# Side-chain changes in a minibinder against fish transthyretin

A loop tyrosine of the target, transthyretin from Percomorphaceae, lies where three segments of a 69-residue minibinder meet. All structures and binding effects described here are computed by a model, not measured.

Target sequence: MSAYRLQQLKGHILPENKITAMTGSPSPLTTHVLNTAMGVPGSNLALSLYRQDPCTNAWSLITTGSTNDDGRCPALITRQMFISGVYKIRFETAQYWESMGETCFYPYVEIVFTIDDPWPKVPYPSAPEPFLL

Starting binder: LPRLRFTVRAPPDATARARLDGEVEVVRSDPGRWQFEAPRRAASGRELTLEVEVSAGGQSFRITLRIRQ

Structure prediction before any mutation:
Amino acid sequence: MSAYRLQQLKGHILPENKITAMTGSPSPLTTHVLNTAMGVPGSNLALSLYRQDPCTNAWSLITTGSTNDDGRCPALITRQMFISGVYKIRFETAQYWESMGETCFYPYVEIVFTIDDPWPKVPYPSAPEPFLL
Amino acid sequence: LPRLRFTVRAPPDATARARLDGEVEVVRSDPGRWQFEAPRRAASGRELTLEVEVSAGGQSFRITLRIRQ
């Protein structure tokens, strides 16, 4: 079995419980997919997250994964990596429907969104400059 | 106030619609490409929930993105 296949099996074997049991930072970006045609979770749907490089305008891959049995990807990116910028998430919907034995009518869905500086700056504890009247 | 803008791309014979806390404006709609805007403050505080429905040919998804700021 290739190292790539071992990584896929390891991803299925490593329980999310250990990561989600940590009480650290919540994931800043999560997704949930419902197959509304059948009324079931959109499970095992492959997806990829990208950020646009502000210098080259090229899409840089951040993460790849698939939805779990509940149709969820609960941790797509860390807060440290989730800086302001333009992001794209691509869902491989053709692979999903083909895995169910159906011809796909649309091969992908992409959602492009912009994250500005959404948090107001917290006043820092450094000494403020005194005002001179 | 800045508006939250997002774009959905899908093949040209699909349909798409979106919700963000119940208020979304379609700014531009071309085959296979939809541009949506919403007021940033229409979102519930520090968490934004974007819901996109895409359908074509009897196949459909509801995709939810949760963005925590």

That tyrosine, target Y106, touches binder P11, A56 and F61. Binder strand 1 pairs with the target backbone at E110 and V112, while strand 6 runs along target P28 to T36. Each candidate changes the template, the best binder so far, and changes always refer to binder residues.

## R40->G + R68->V

Loop residue R40 grazes target D116 and P118, while R68 in strand 6 rests on target P28 and hydrogen-bonds to its backbone. Predicted binding is essentially unchanged, and the template stays. G40 has no lasting contact, and binder Q69 leaves target W119. V68 keeps both interactions with P28, which apparently do not require arginine.

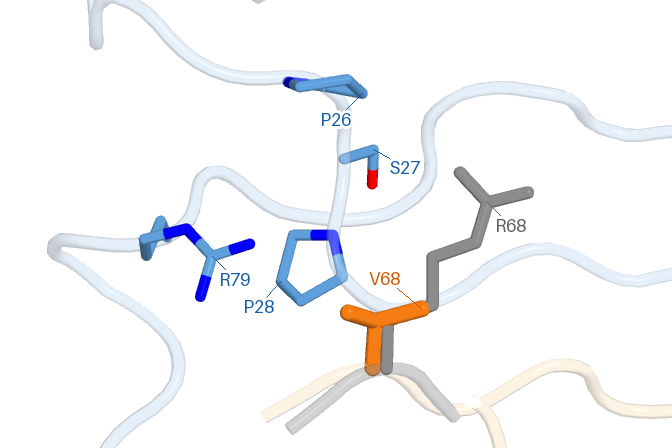
R68->V beside target S27 and P28, with the old side chain gray, the new one orange and target residues blue. The close-ups each come from a single predicted structure, whose polar contacts are dashed; the description keeps to bonds found in a majority of the models.

## P11->V

P11, in the loop after strand 1, lies against target Y106 and P107. The valine candidate is about as likely to bind, by the model, and is set aside. V11 covers the same two residues, as might be expected of another small nonpolar side chain, while binder F61 loses contact with target N35.

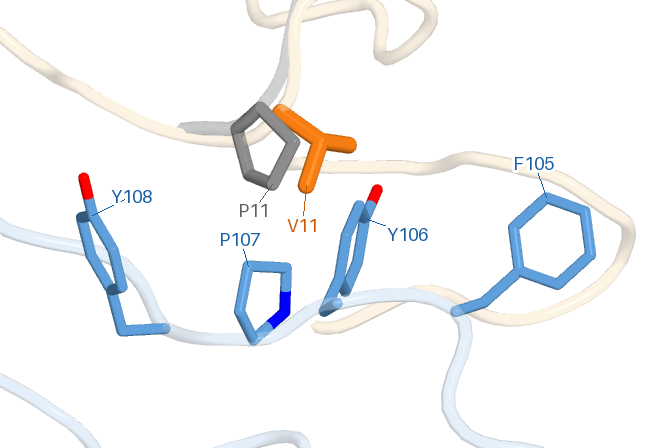
P11->V with target F105, Y106, P107 and Y108.

## R40->W + R66->N

R40 sits loosely by target D116 and P118, and R66 in strand 6 pairs with the backbone of target T30. The candidate ties with the template by the score and is not kept. W40 only brushes target I115 and D116, and binder Q69 leaves target P118. N66 preserves the pairing, which uses main-chain atoms alone.

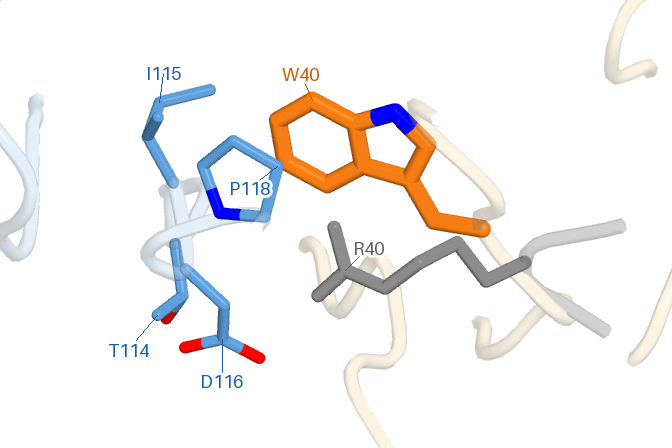
R40->W near target I115, D116 and P118.

## D13->N

Loop residue D13 makes glancing contact with target F105. The asparagine candidate is predicted to bind better and becomes the template. N13 touches F105 just as lightly, so the contacts do not explain the gain. One possibility is that a neutral amide is easier than a carboxylate to place beside this aromatic loop.

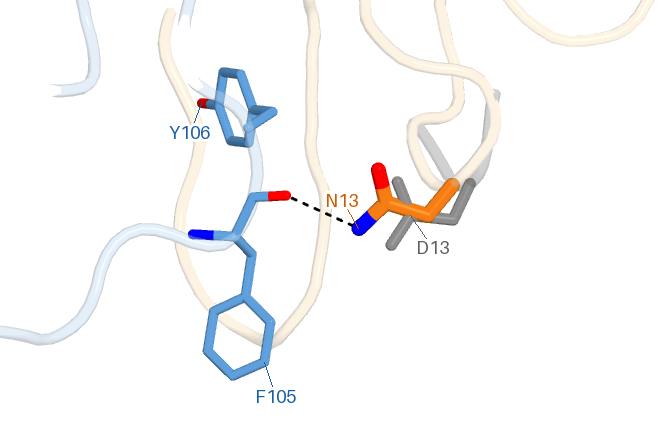
D13->N beside target F105 and Y106.

## L4->F

L4, in strand 1, just reaches target T114. Phenylalanine is expected neither to help nor to hurt, and the template retains leucine. The ring skims target F113 and T114, probably burying too little surface to matter.

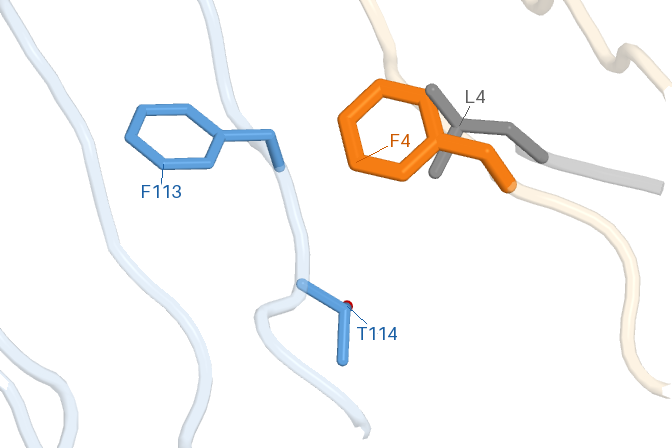
L4->F with target F113 and T114.

## R9->Q + N13->L

R9 in strand 1 pairs with the backbone of target E110, and N13 lies at the edge of target F105. Predicted binding is reduced, so both changes are dropped. Q9 keeps the backbone bond, but L13 has no stable contact. The cost could come from removing a positive charge near E110, from replacing the polar amide at position 13, or from both.

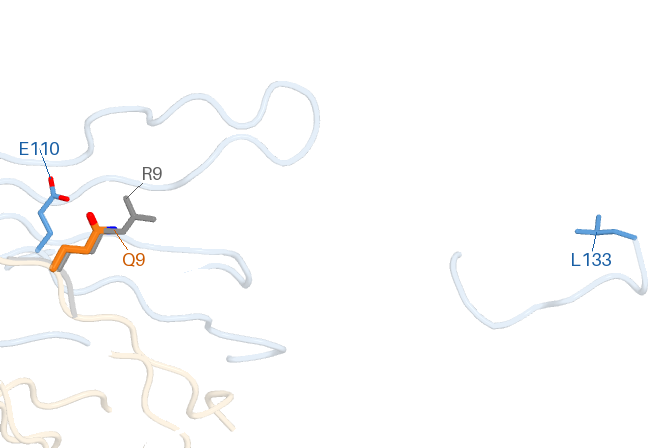
R9->Q with target E110 and L133.

## S60->H + R62->H

In strand 6, S60 hydrogen-bonds to target T36 and the backbone of A37, while R62 pairs with target L34 and leans on T36. The model finds little difference, and the template stands. H60 trades the serine's side-chain bonds for packing against T36 and A37, H62 keeps only the L34 pairing, and binder I67 gains contact with target I115. The preserved backbone bonds may be what matters here.

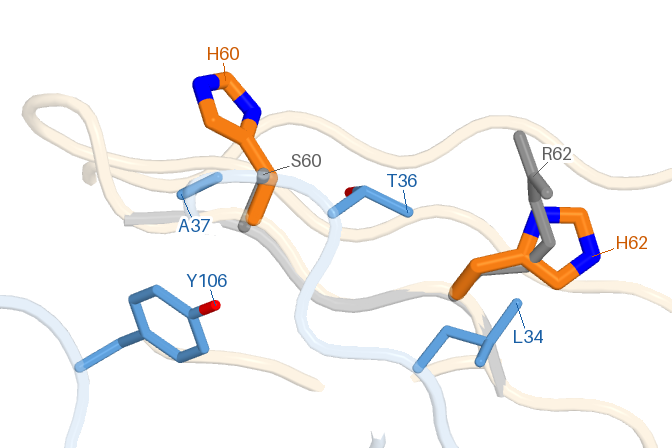
S60->H + R62->H with target L34, T36 and A37.

## R62->M

R62, with its backbone bond to target L34 and its contact with T36, now changes alone. Predicted binding stays level, and methionine is not adopted. M62 holds the backbone bond without the T36 contact, as histidine does, suggesting that the arginine side chain adds little.

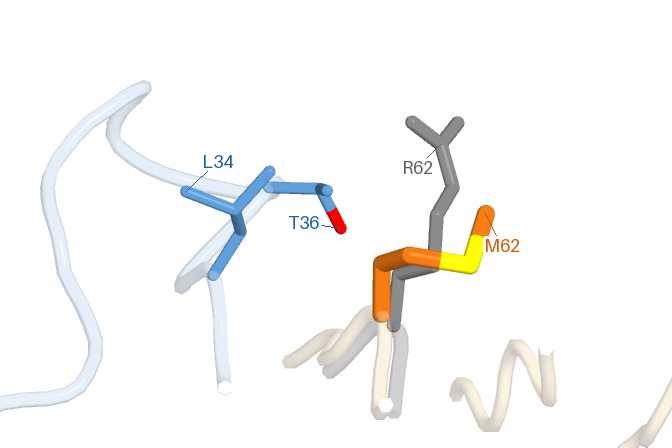
R62->M beside target L34 and T36.

## Q59->D

Q59 in strand 6 lies against target W97 and F105 and hydrogen-bonds to the backbones of T103 and F105. Aspartate is neither superior nor inferior by the score, so glutamine remains. D59 retains only the W97 contact and brings its negative charge close to target E102. These contacts look poorer and do not account for the even result.

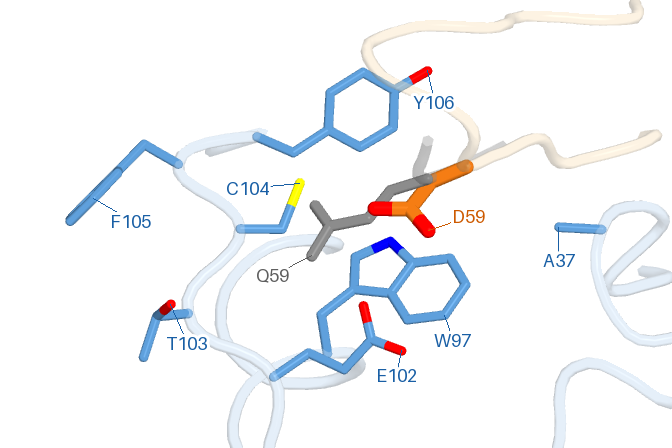
Q59->D among target W97, E102, T103 and F105.

## Q69->M

The binder's last residue, Q69, has only faint contact with target I115, P118 and W119. The methionine candidate is predicted to bind about as well and is not carried forward. M69 forms a backbone hydrogen bond with W119, and binder Q59 gains contact with target Y106. A bond at a potentially mobile chain end may be worth little.

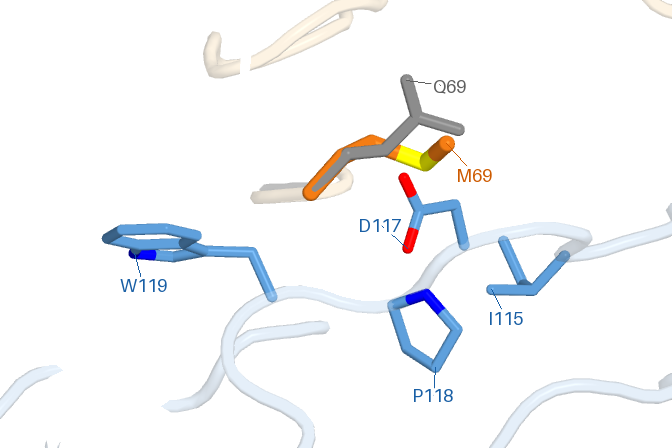
Q69->M near target I115, P118 and W119.

## R9->I

R9, the backbone partner of target E110, becomes a branched nonpolar residue. Predicted binding holds steady, and the template keeps arginine. I9, well suited to a strand, maintains the pairing, and binder R62 gains packing against target L34. A positive charge thus seems dispensable here, which points to either glutamine itself or N13->L in the earlier loss.

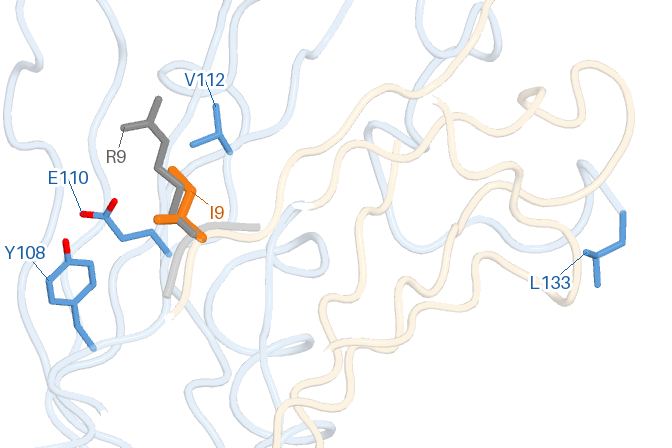
R9->I with target Y108, E110 and V112.

## P11->S

P11, still resting on target Y106 and P107, is replaced by a small polar residue. This change is expected to help and enters the template. S11 touches Y106 but no longer P107. Since valine also removes the proline ring yet brings no gain, the benefit may come from serine's small size, flexibility or hydroxyl group.

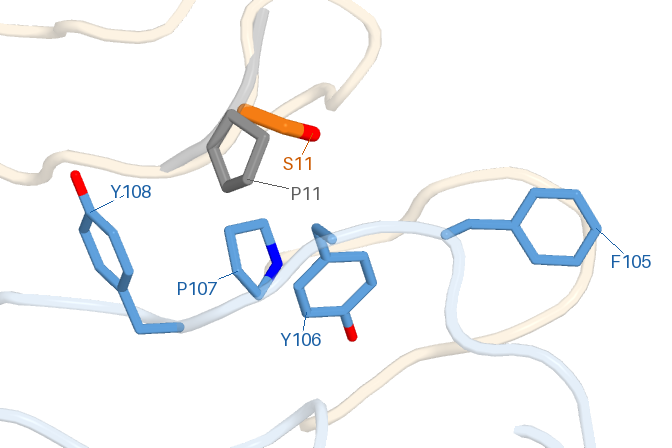
P11->S with target F105, Y106 and P107.

## I63->A

I63 in strand 6 sits in a hydrophobic patch formed by target V33, F91, V109 and I111. By the model, the alanine candidate is about equally likely to bind, and isoleucine stays. A63 reaches only F91, while binder E53 gains a hydrogen bond to target T36. That bond might offset some lost packing, but the tolerance is largely unexplained.

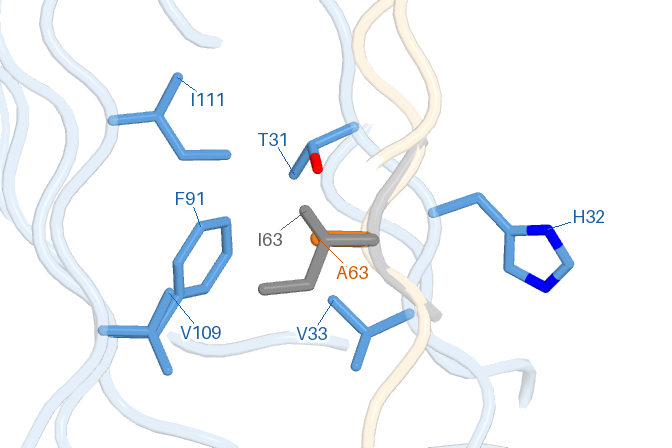
I63->A among target V33, F91, V109 and I111.

## L4->F + F61->L

L4 has no persistent contact in this template, whereas F61 in strand 6 is surrounded by target V33, N35, T93, Y96, W97 and Y106. Predicted binding is improved, and both changes are kept.

F4 now rests against target F113. L61 keeps the other pocket contacts but exchanges packing on Y106 for a hydrogen bond from its backbone to that tyrosine. Binder V54 also gains a backbone bond and packing with Y106, binder E53 bonds to target T36, and binder S60 loses its bond to target A37. The smaller leucine may let Y106 settle against the binder backbone. L4->F alone is neutral on an earlier template, but F61->L is not tested alone, so the credit belongs to the pair.

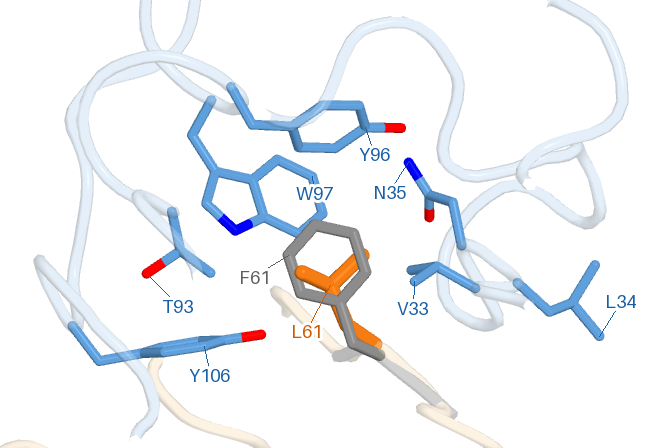
F61->L among target V33, N35, T93, Y96, W97 and Y106.

## L20->S

L20 lies in a loop with no sustained target contact. The serine candidate is superior by the score and becomes the template. S20 is also out of contact, so the interface offers no explanation. A polar residue may simply suit this part of the binder's own fold.

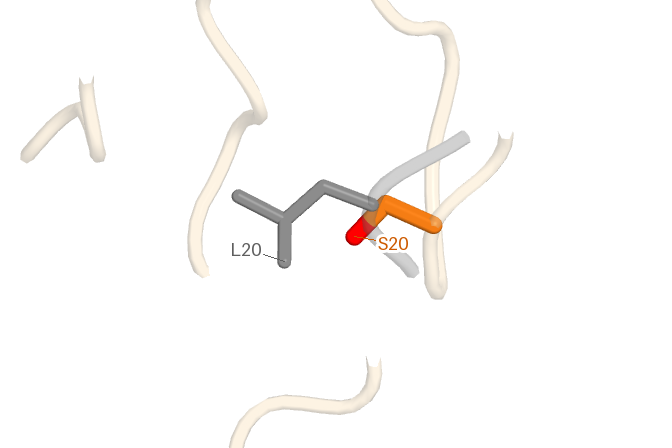
L20->S, with no target residue near enough to be drawn.

## T64->S + R68->L

Both strand 6 residues hydrogen-bond through their backbones, T64 to target T31 and H32, and R68 to target P28. The pair has no clear effect on predicted binding and is left out. All these bonds persist, and L68 adds packing against P28. As with valine at 68, main-chain pairing seems to matter more than the side chain.

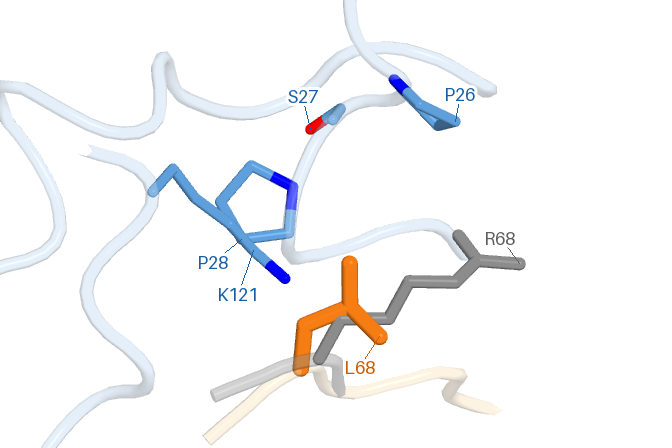
R68->L beside target S27, P28 and K121.

## V52->I + V54->I

In strand 5, V52 touches target I111, while V54 contacts target Y106 and V109 and bonds to Y106 through its backbone. The candidate is on a par with the template by the score, so the valines remain. The isoleucines reproduce these contacts, and binder A56 loses target F105. The extra methyl groups appear to find nothing new to cover.

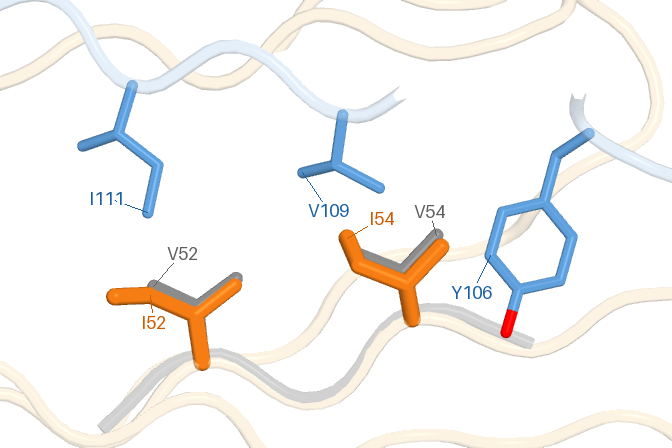
V52->I + V54->I with target Y106, V109 and I111.

## Q59->F

In this template, Q59 touches target W97 and F105 and hydrogen-bonds to E102 and the backbones of T103 and F105. Phenylalanine leaves predicted binding much the same and is not adopted. F59 lies against W97 and E102, and its backbone bonds to target Y106. Meanwhile, binder N13 and A56 lose their interactions with F105, and binder L61 loses its bond to Y106. Gains and losses may roughly cancel.

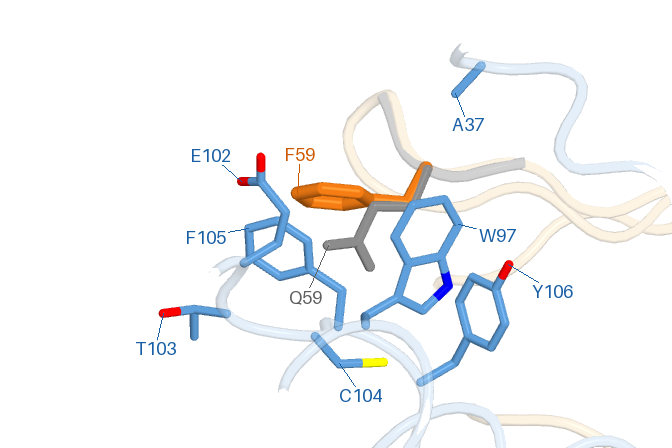
Q59->F among target W97, E102, F105 and Y106.

## L4->F + P11->S + D13->N + L20->S + F61->L

The best design carries these five changes and is predicted to bind far better than the starting binder, with a confidently modelled interface.

Final binder: LPRFRFTVRASPNATARARSDGEVEVVRSDPGRWQFEAPRRAASGRELTLEVEVSAGGQSLRITLRIRQ

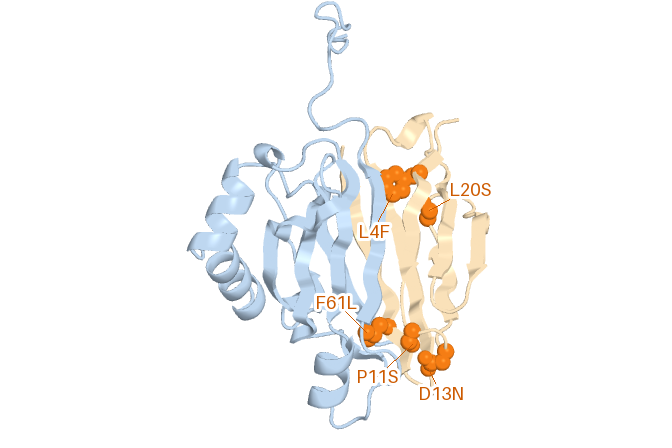
The final complex, with the target pale blue, the binder pale orange and side chains that differ from the start as orange spheres.

## What this target wants from a binder

The predictions favor a binder that pairs with two target strands. Binder positions 7 and 9 bond to target V112 and E110, and positions 60, 62, 64, 66 and 68 follow target T36 back to P28. These backbone bonds survive every replacement tried. Nonpolar binder residues F4, F6, V52, V54, I63, L65 and I67 cover the face that includes target F91, V109, I111 and F113, although alanine is tolerated at 63.

Around target F105 and Y106, the model prefers small or neutral polar residues: serine at binder position 11 and asparagine at 13, both bonded to the F105 backbone in the final complex. It also favors leucine at 61, in the pocket lined by target Y96 and W97, together with phenylalanine at 4. Binder Q59 makes many contacts but is replaceable, and serine is preferred at 20, away from the interface.

The combination to avoid, by the predictions, is glutamine at 9 with leucine at 13. Added bulk at 40, 52, 54 or 59 brings no expected benefit in the candidates tested.